# Designing a nanobody against a SecC motif protein from Schaalia

Target sequence, possibly one domain of the protein: MAIFSSSNARSSATAPCPCLSGHTLAQCCLPYLEGAPAPTPEVLMRSRYTAFVFGDEDHLFRTWHPRTRPRPPLYDPSIRWRGLEVVRAGVAEDGARDNKEVHGEGGAATSTGAAAPIGVVEFRAHWSDASGRSGVMHEVSRFEKRGGRWVYVDGNVK

Starting nanobody, numbered sequentially like the target: QVQLVESGGGSVQAGGSLRLSCAASGNISSIIAMGWFRQGPGKEREGVASILTGGSYTYYTDSVKGRFTISQDNAKNTIYLQMNSLKPEDTAMYFCAGRDDYGYLRLKESDVDYWGRGTQVTVSS

Co-folded model of the target and the binder:
């Protein structure tokens, strides 16, 4: 049957993204792993998940806020990540910065950084290890913009 | 059935260059990553470089960073290893490897699903 011809190996163009977005790897995480700025916290988080799948420490490093970034290694090579479920994602203003403008001399607002947006992504990530153990990491992660790019700050693991 | 066929091995003097090729054929639509391992005399086989098929996303072991470049030609189902500034310690049998599943781009030997037969690279002082 001519329509069943074998195709070239173009796995990233045809294979589902490991982050389970329903898009191919090439149309989902790959551009951000290659350096494009993520437009939202969720997009960044999905790319970081895929970086954990591949052990891409450079992507984890450059997308981690410097003040919260741990010392290397940034991932645990004994863990295999098996899937991702995003529970919720969004952006909120940091209210702690917003109301201090009324203390200014003559009422002028301080600089453009007074109300920086905060990204929040809640997700479940499924893992297994070589000993046959498996589990779920359930985290609520925070993200900030830094130089126009979303970066990961930290998270609460539930 | 998957076949991986290496070519381009040979002898060069230190400081020289070689380009290895590995052509994949058969039921290759499942291959997610390809790469190169090497085994020097009396040594264990070690991973050298790997690439995500269909992309430019790569890994290199530390001893070859800046000297070796892995690349691919998707239309020919072929990966390449450009080896520059070769040193005597790069002397080894070089093996092409393929893996079906997602996982670390630093390929472990135990994760490899398909092996080539190898091509010899010899670097003399």
């Amino acid at each position: 049957m001519a329509i069943f011809s074998s195709s070239n190996a173009r796995s990233s163009a045809t294979a589902p993204c490991p982050c389970l977005s329903g898009h191919t790897l090439a149309q989902c995480c790959l551009p951000y792993l290659e350096g494009a700025p993520a437009p939202t916290p969720e997009v960044l988080m999905r790319s970081r998940y895929t970086a954990f799948v591949f052990g891409d420490e450079d992507h984890l490093f450059r997308t981690w806020h410097p003040r919260t970034r741990p010392r290397p290694p940034l991932y645990d090579p004994s863990i295999r990540w098996r899937g991702l479920e995003v529970v919720r994602a969004g952006v909120a203003e940091d209210g702690a910065r917003d109301n201090k403008e009324v203390h200014g001399e003559g009422g002028a607002a301080t600089s453009t950084g007074a109300a920086a947006p905060i990204g929040v992504v809640e997700f479940r990530a499924h893992w297994s290890d070589a000993s046959g153990r498996s589990g779920v990491m359930h985290e609520v992660s925070r993200f900030e913009k830094r130089g126009g790019r979303w970066v990961y700050v930290d998270g609460n693991v539930k | 059935q998957v076949q991986l066929v290496e070519s381009g091995g040979g002898s060069v003097q230190a400081g020289g260059s070689l380009r290895l090729s590995c052509a994949a054929s058969g039921n290759i639509s499942s291959i997610i990553a390809m790469g190169w391992f090497r085994q020097g005399p009396g040594k264990e086989r070690e991973g050298v470089a790997s690439i995500l098929t269909g992309g430019s996303y790569t890994y290199y072991t530390d001893s070859v960073k800046g000297r070796f470049t892995i690349s691919q030609d998707n239309a020919k189902n072929t990966i390449y290893l450009q080896m520059n500034s070769l040193k005597p310690e790069d002397t080894a049998m070089y093996f092409c490897a393929g893996r079906d599943d997602y996982g670390y781009l630093r390929l472990k030997e135990s994760d490899v699903d398909y092996w080539g037969r190898g091509t010899q690279v010899t670097v003399s002082s």

All structures and binding effects described here come from computation, not measurement.

## Candidate 1

Do you think I32Q/Y57D pushes the binder's affinity up or down?

Prediction: Far down, with no reliable bound arrangement.

In CDR1, Ile32 only grazes the target. In CDR2, Tyr57 rests against target Leu30, Leu33, Phe54 and Asp56 and hydrogen-bonds to that aspartate. The likelier culprit is Y57D, which puts a short, negative side chain beside hydrophobic residues and another negative charge. Both changes are dropped, as after any loss, and the start remains the working design.

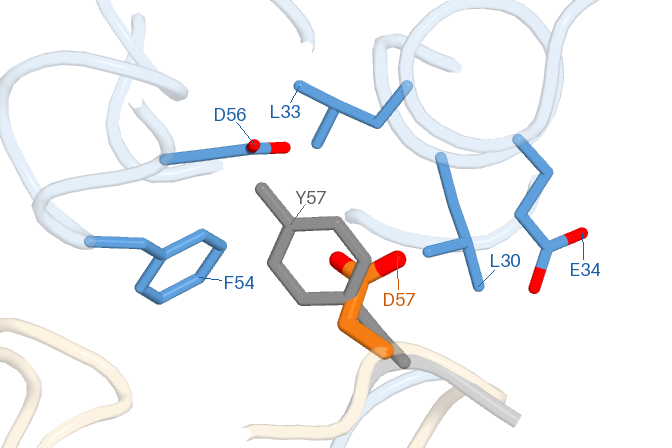
Y57D, overlaid on the earlier pose near target Leu30, Leu33, Phe54 and Asp56, with the old side chain gray, the new orange and the target blue. Each close-up shows one of several predicted models, with close polar atoms joined by dashes; the text follows the consensus of the predictions, so the two can differ.

## Candidate 2

In what direction, if any, would T53I/G54S move binding?

Prediction: Downward.

Thr53 in CDR2 hydrogen-bonds through its backbone to target Ser12, whereas Ile53 leans on target Arg10. Binder Gly54 brushes Ser12, and its serine replacement brushes target Leu25 and Leu30. The binder shifts, and its Leu52 also leaves Ser12. Losing hold of this target loop may explain the decline.

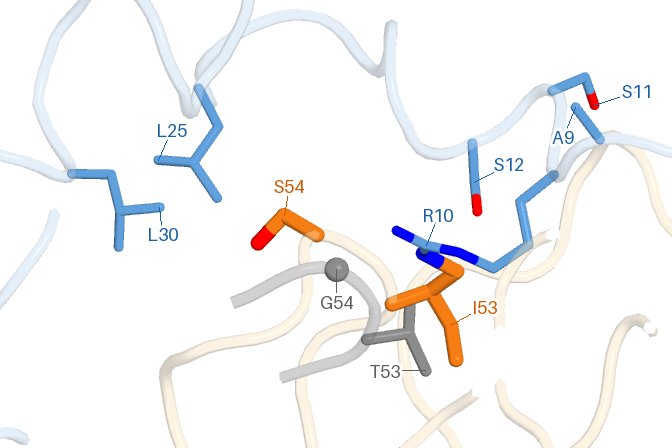
T53I/G54S with target Ala9 to Ser12, Leu25 and Leu30.

## Candidate 3

Does binding rise after S56D/Y57D?

Prediction: No, it falls steeply, and the complex cannot be modelled with confidence.

In the working design, Ser56 of CDR2 hydrogen-bonds to target Glu34. Y57D again removes the neighboring aromatic ring. It is shared with candidate 1, which makes it the stronger suspect.

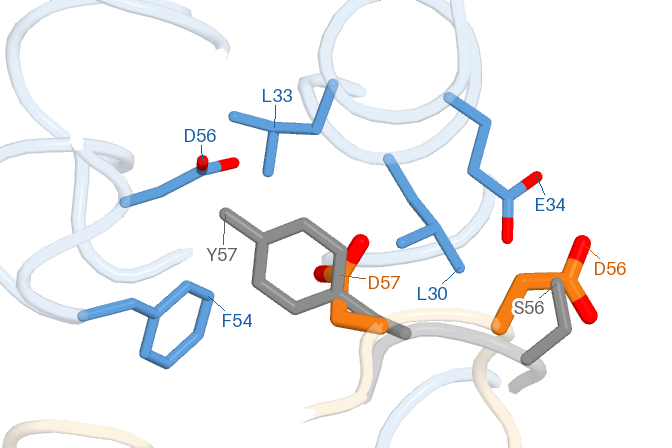
S56D/Y57D, overlaid on the earlier pose near target Leu30, Leu33, Glu34, Phe54 and Asp56.

## Candidate 4

How would binding shift if the binder took on Y104P/K108S?

Prediction: It would probably strengthen.

Tyr104 in CDR3 lies against target Val53, Phe54, Gly55, Tyr75 and Pro77 and hydrogen-bonds to the backbone of Asp76 and Ile79. Pro104 instead sits against target Arg80. Ser108 gives up Lys108's faint touch on target Pro77, while binder Ser29 gains a backbone hydrogen bond to target Arg10.

The contacts alone hardly explain a gain, though proline may stiffen CDR3 in a useful shape. Both changes enter the working design.

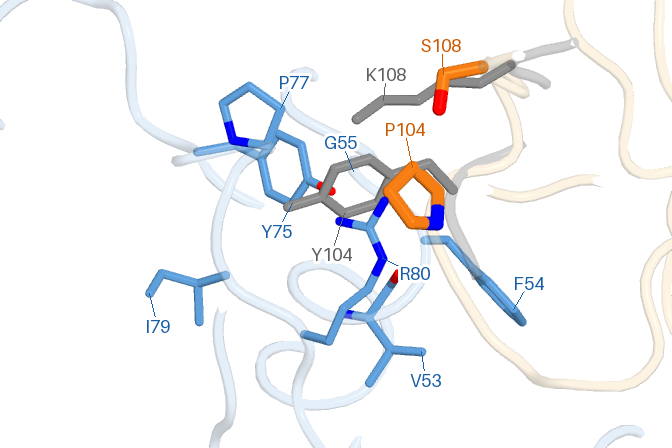
Y104P/K108S with target Val53 to Gly55, Tyr75, Pro77, Ile79 and Arg80.

## Candidate 5

What is your view: does I28Y/G103D send affinity up or down?

Prediction: Sharply down, leaving no dependable pose.

Ile28 in CDR1 contacts target Asn8, and Gly103 in CDR3 skims target Val53 and Phe54. Both replacements add bulk, and aspartate brings charge to a hydrophobic surface. Either could be responsible.

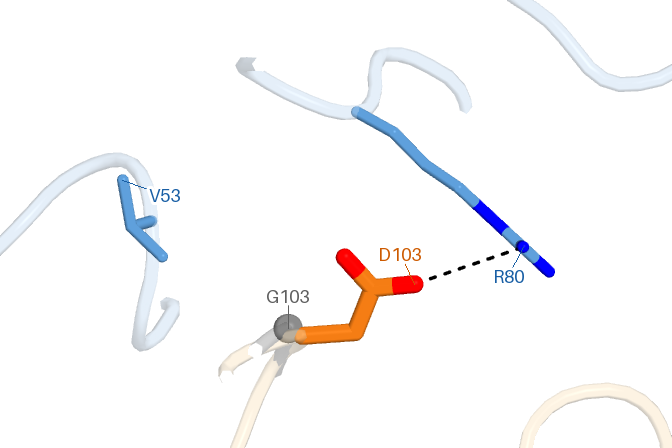
G103D with target Val53 and Arg80.

## Candidate 6

Which way, if at all, would Y57E/P104E move binding?

Prediction: Far downward, and the binder's placement becomes uncertain.

Tyr57 normally meets target Phe54 and Asp56, and Pro104 meets target Arg80. Glutamate at 104 might pair with that arginine, but no benefit emerges. At 57, it plausibly suffers as aspartate does, lacking a ring and facing a like charge.

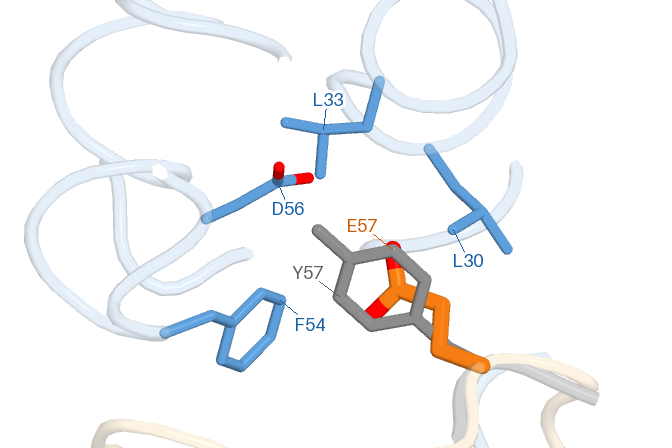
Y57E, overlaid on the earlier pose near target Leu30, Leu33, Phe54 and Asp56.

## Candidate 7

Decide whether binding rises after G55S/D101E.

Prediction: Yes, it rises.

Binder Gly55 in CDR2 lightly touches target Ser12, and Ser55 grazes Leu30 as well. In CDR3, neither Asp101 nor the longer Glu101 holds a steady target contact here. Such small differences leave the gain unexplained. Both changes join the working design.

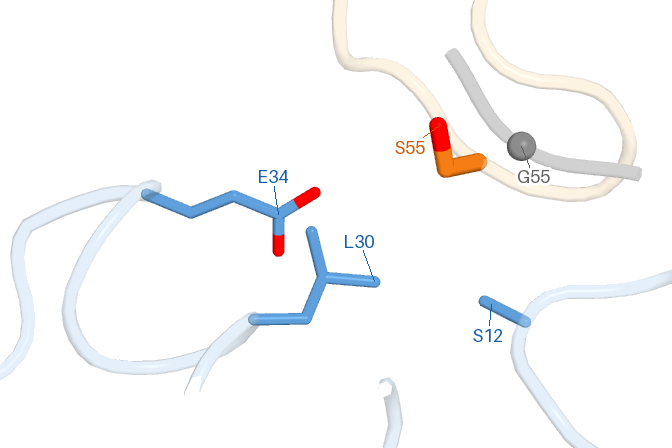
G55S with target Ser12, Leu30 and Glu34.

## Candidate 8

How would binding respond to P104G/L105I?

Prediction: It would likely weaken a great deal.

Gly104 skims target Val53, Phe54 and Gly55, just as Pro104 does in the working design. Ile105 keeps Leu105's backbone-to-backbone hydrogen bond with target Phe54 and adds packing against that residue. Lost contacts are therefore no explanation. Flexible glycine or β-branched isoleucine may make the bound shape of CDR3 less favorable.

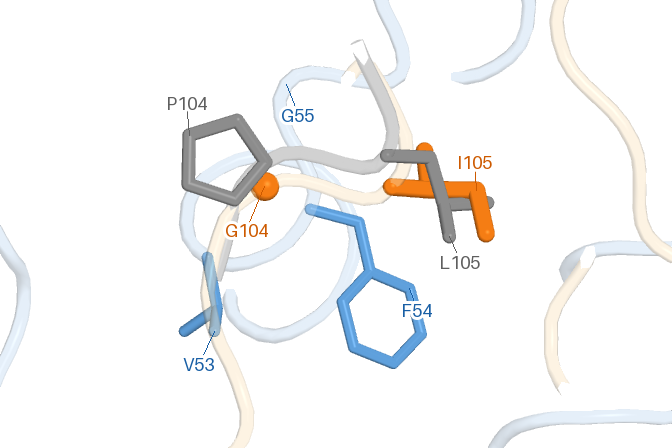
P104G/L105I with target Val53, Phe54 and Gly55.

## Candidate 9

Would you say I28V/Y102R pushes affinity up or down?

Prediction: Down, by a wide margin.

Ile28 lies along target Ser7, Asn8 and Ala9, but the shorter valine merely grazes Arg10. Tyr102 in CDR3 hydrogen-bonds to the backbone of target Pro16 and nestles against Pro18, Leu25 and Phe54. Arginine keeps the bond and Pro18 but loses Leu25 and Phe54, hydrophobic partners that probably suit a ring better. New contacts from binder Ile32 and Leu52 to target Ser12 do not compensate.

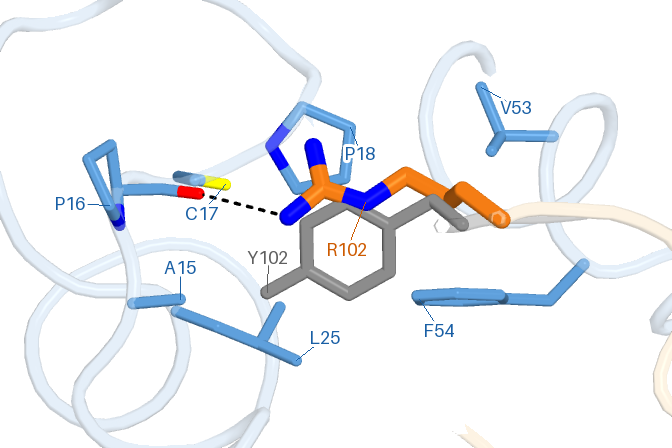
Y102R with target Ala15 to Pro18, Leu25, Val53 and Phe54.

## Candidate 10

In what direction, if any, would L52V/G103P take binding?

Prediction: Steeply downward.

Leu52 in CDR2 spans target Leu25 and Phe54, while valine reaches only Phe54. Pro103 brushes target Val53 and Phe54 as glycine does, but restricts the backbone. Shorter reach at 52 or strain at 103 could account for the drop.

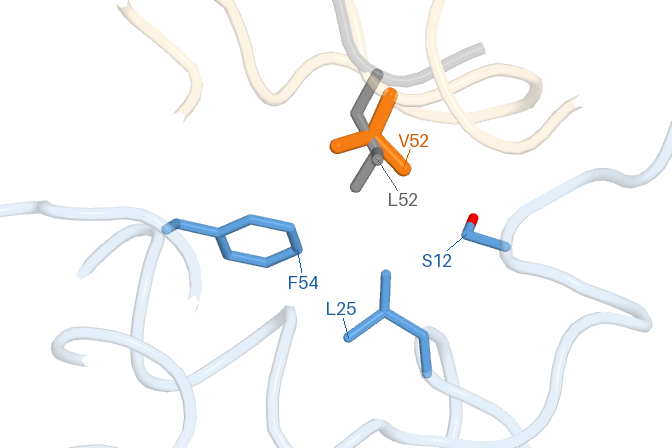
L52V with target Ser12, Leu25 and Phe54.

## Candidate 11

Is binding higher after T53D/Y57F?

Prediction: No, it falls.

Thr53 now hydrogen-bonds to the backbone of target Arg10. Asp53 bonds to that of Ser11 instead and contacts target Ile3 and Phe4. Phe57 retains target Phe54 but loses Leu30, Leu33 and Asp56, having no hydroxyl to offer the aspartate.

As the binder moves, its Glu101 gains a salt bridge to target Arg82, but Ile32 leaves Arg10 and Tyr102 leaves Leu25. The retained ring may be why this loss is milder than the others involving position 57.

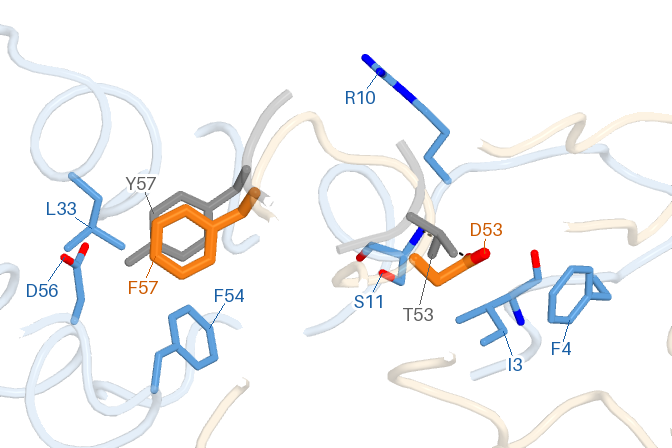
T53D/Y57F with target Ile3, Phe4, Arg10, Ser11, Leu33, Phe54 and Asp56.

## Candidate 12

What would happen to binding if the binder took on S29I/L52G?

Prediction: It would likely weaken greatly.

Ser29 in CDR1 skims target Asn8 to Arg10, and Leu52 contacts target Leu25 and Phe54. Neither replacement keeps a steady contact. The pose changes, pulling Tyr102 off Leu25, although Glu101 again reaches target Arg82. Removing leucine's side chain probably leaves a gap in the hydrophobic interface.

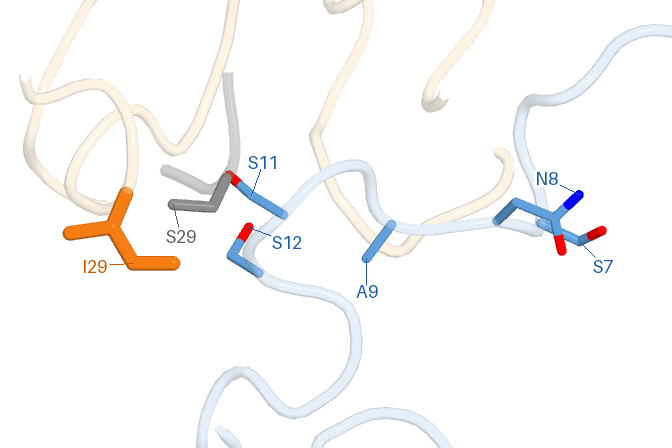
S29I with target Ser7, Asn8, Ala9, Ser11 and Ser12.

## Candidate 13

Your opinion, please: does Y57S/Y102H push affinity up or down?

Prediction: A long way down.

Ser57 keeps none of tyrosine's contacts, suggesting that a hydroxyl without the ring's reach is not enough. His102 preserves the bond to target Pro16 and the contacts with Pro18 and Phe54 but, like arginine, misses Leu25. Binder Ile32 and Thr53 both release target Arg10, with Thr53 bonding to Ser12's backbone instead.

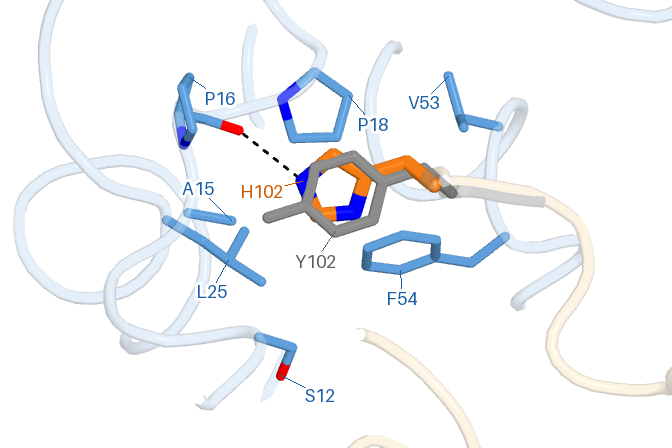
Y102H with target Ser12, Ala15, Pro16, Pro18, Leu25, Val53 and Phe54.

## Candidate 14

Where, if anywhere, would I31V/L52D move binding?

Prediction: Far downward, with no trustworthy model of the complex.

Ile31 in CDR1 hydrogen-bonds backbone to backbone with target Arg10, which valine could in principle also do. L52D looks more damaging, since it would bury a charge against target Leu25 and Phe54.

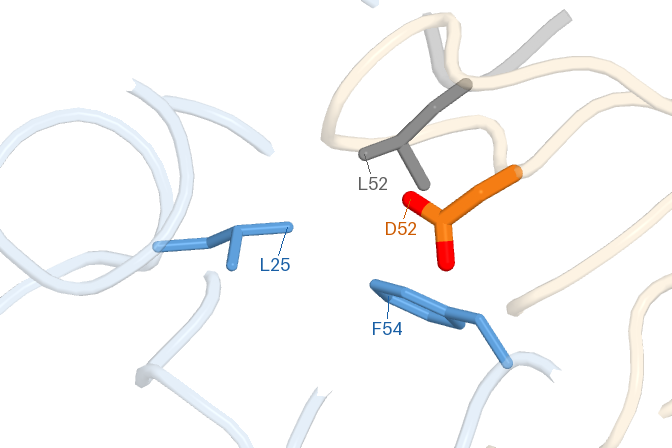
L52D with target Leu25 and Phe54.

## Candidate 15

Determine whether binding rises after S30D/T53D.

Prediction: No, it declines.

Asp30 in CDR1 loses serine's light contact with target Arg10, despite their opposite charges. Asp53 trades threonine's bond to Arg10 for backbone hydrogen bonds to target Ser11 and Ser12. Binder Leu52 and Tyr102 also engage Ser12, while Ile32 leaves Arg10. The added bonds apparently do not repay the looser hold on Arg10.

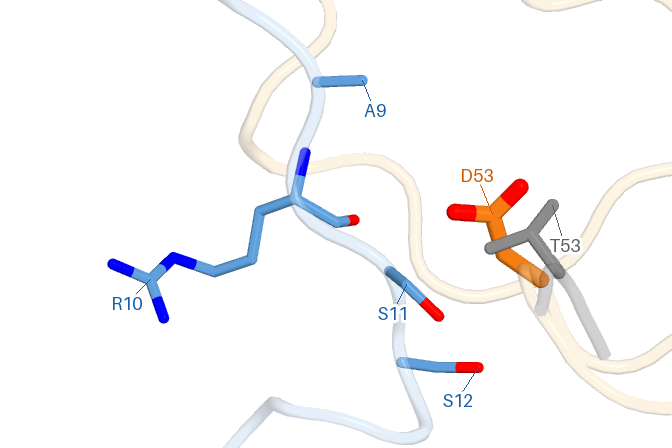
T53D with target Ala9, Arg10, Ser11 and Ser12.

## Candidate 16

How would binding shift with L52I/Y102R?

Prediction: It would probably weaken drastically, with no credible pose remaining.

Leu52 and Tyr102 both contact target Leu25 and Phe54, so this candidate disturbs that patch from two sides. Isoleucine is hydrophobic but branches differently, and arginine already misses both residues in candidate 9. Their shares of the loss cannot be separated.

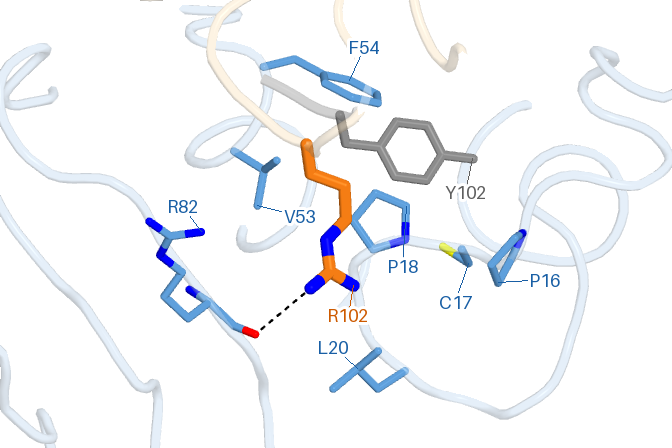
Y102R with target Pro16 to Pro18, Leu20, Val53, Phe54 and Arg82.

## Candidate 17

Do you think S56D/R99L pushes affinity up or down?

Prediction: Up.

Binder Asp56 gives up serine's hydrogen bond to target Glu34 and finds no steady partner. In CDR3, neither Arg99 nor Leu99 has a lasting target contact, so the contacts do not explain the gain. S56D is evidently tolerable here, which points further toward Y57D as the trouble in candidate 3. Both changes are kept.

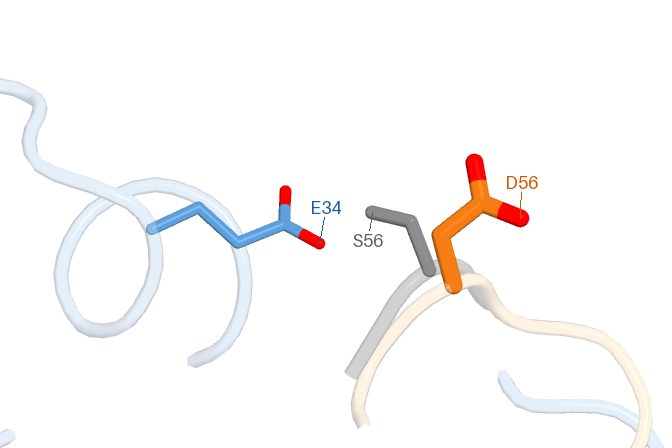
S56D with target Glu34.

## What this target wants

Candidate 17 is the best design overall. It carries G55S/S56D/R99L/D101E/Y104P/K108S, has a confidently modelled interface and is predicted to bind far better than the start.

Final sequence: QVQLVESGGGSVQAGGSLRLSCAASGNISSIIAMGWFRQGPGKEREGVASILTGSDYTYYTDSVKGRFTISQDNAKNTIYLQMNSLKPEDTAMYFCAGLDEYGPLRLSESDVDYWGRGTQVTVSS

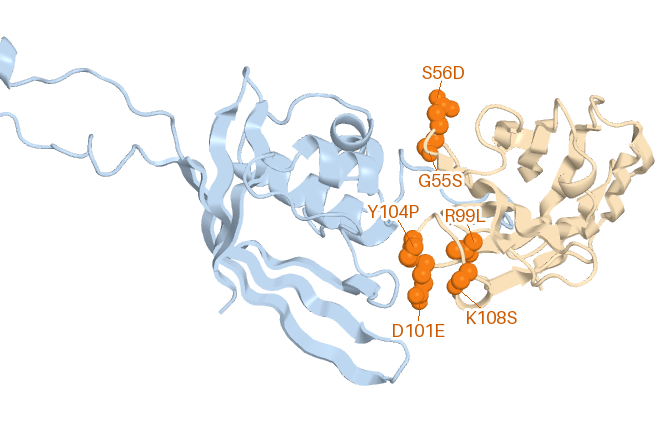
The final complex, with the target pale blue, the binder pale orange and side chains that differ from the start as orange spheres.

The predictions favor a binder that surrounds target Phe54. Leu52 supplies an aliphatic side chain, and Leu105 a backbone hydrogen bond. Tyr57 lays its ring against the helical Leu30, Leu33 and Phe54 and hydrogen-bonds to target Asp56. Tyr102 covers target Pro18, Leu25 and Phe54 while bonding to Pro16's backbone.

They also favor holding the target loop from Ser7 to Ser12, which in the final model engages binder Ile28, Ile31, Ile32, Thr53, Gly54 and framework Asn77. On a target strand, Arg80 meets binder Pro104, and Arg82 forms a salt bridge with Glu101.

The predictions argue against charged or small side chains at binder positions 52 and 57. More broadly, every candidate that replaces Leu52, Thr53, Tyr57, Tyr102 or Gly103 fares worse, even with a close chemical relative. The computed gains leave those residues intact and mostly alter weakly engaged positions, Y104P being the exception. Because all changes come in pairs, each single-residue preference remains an inference.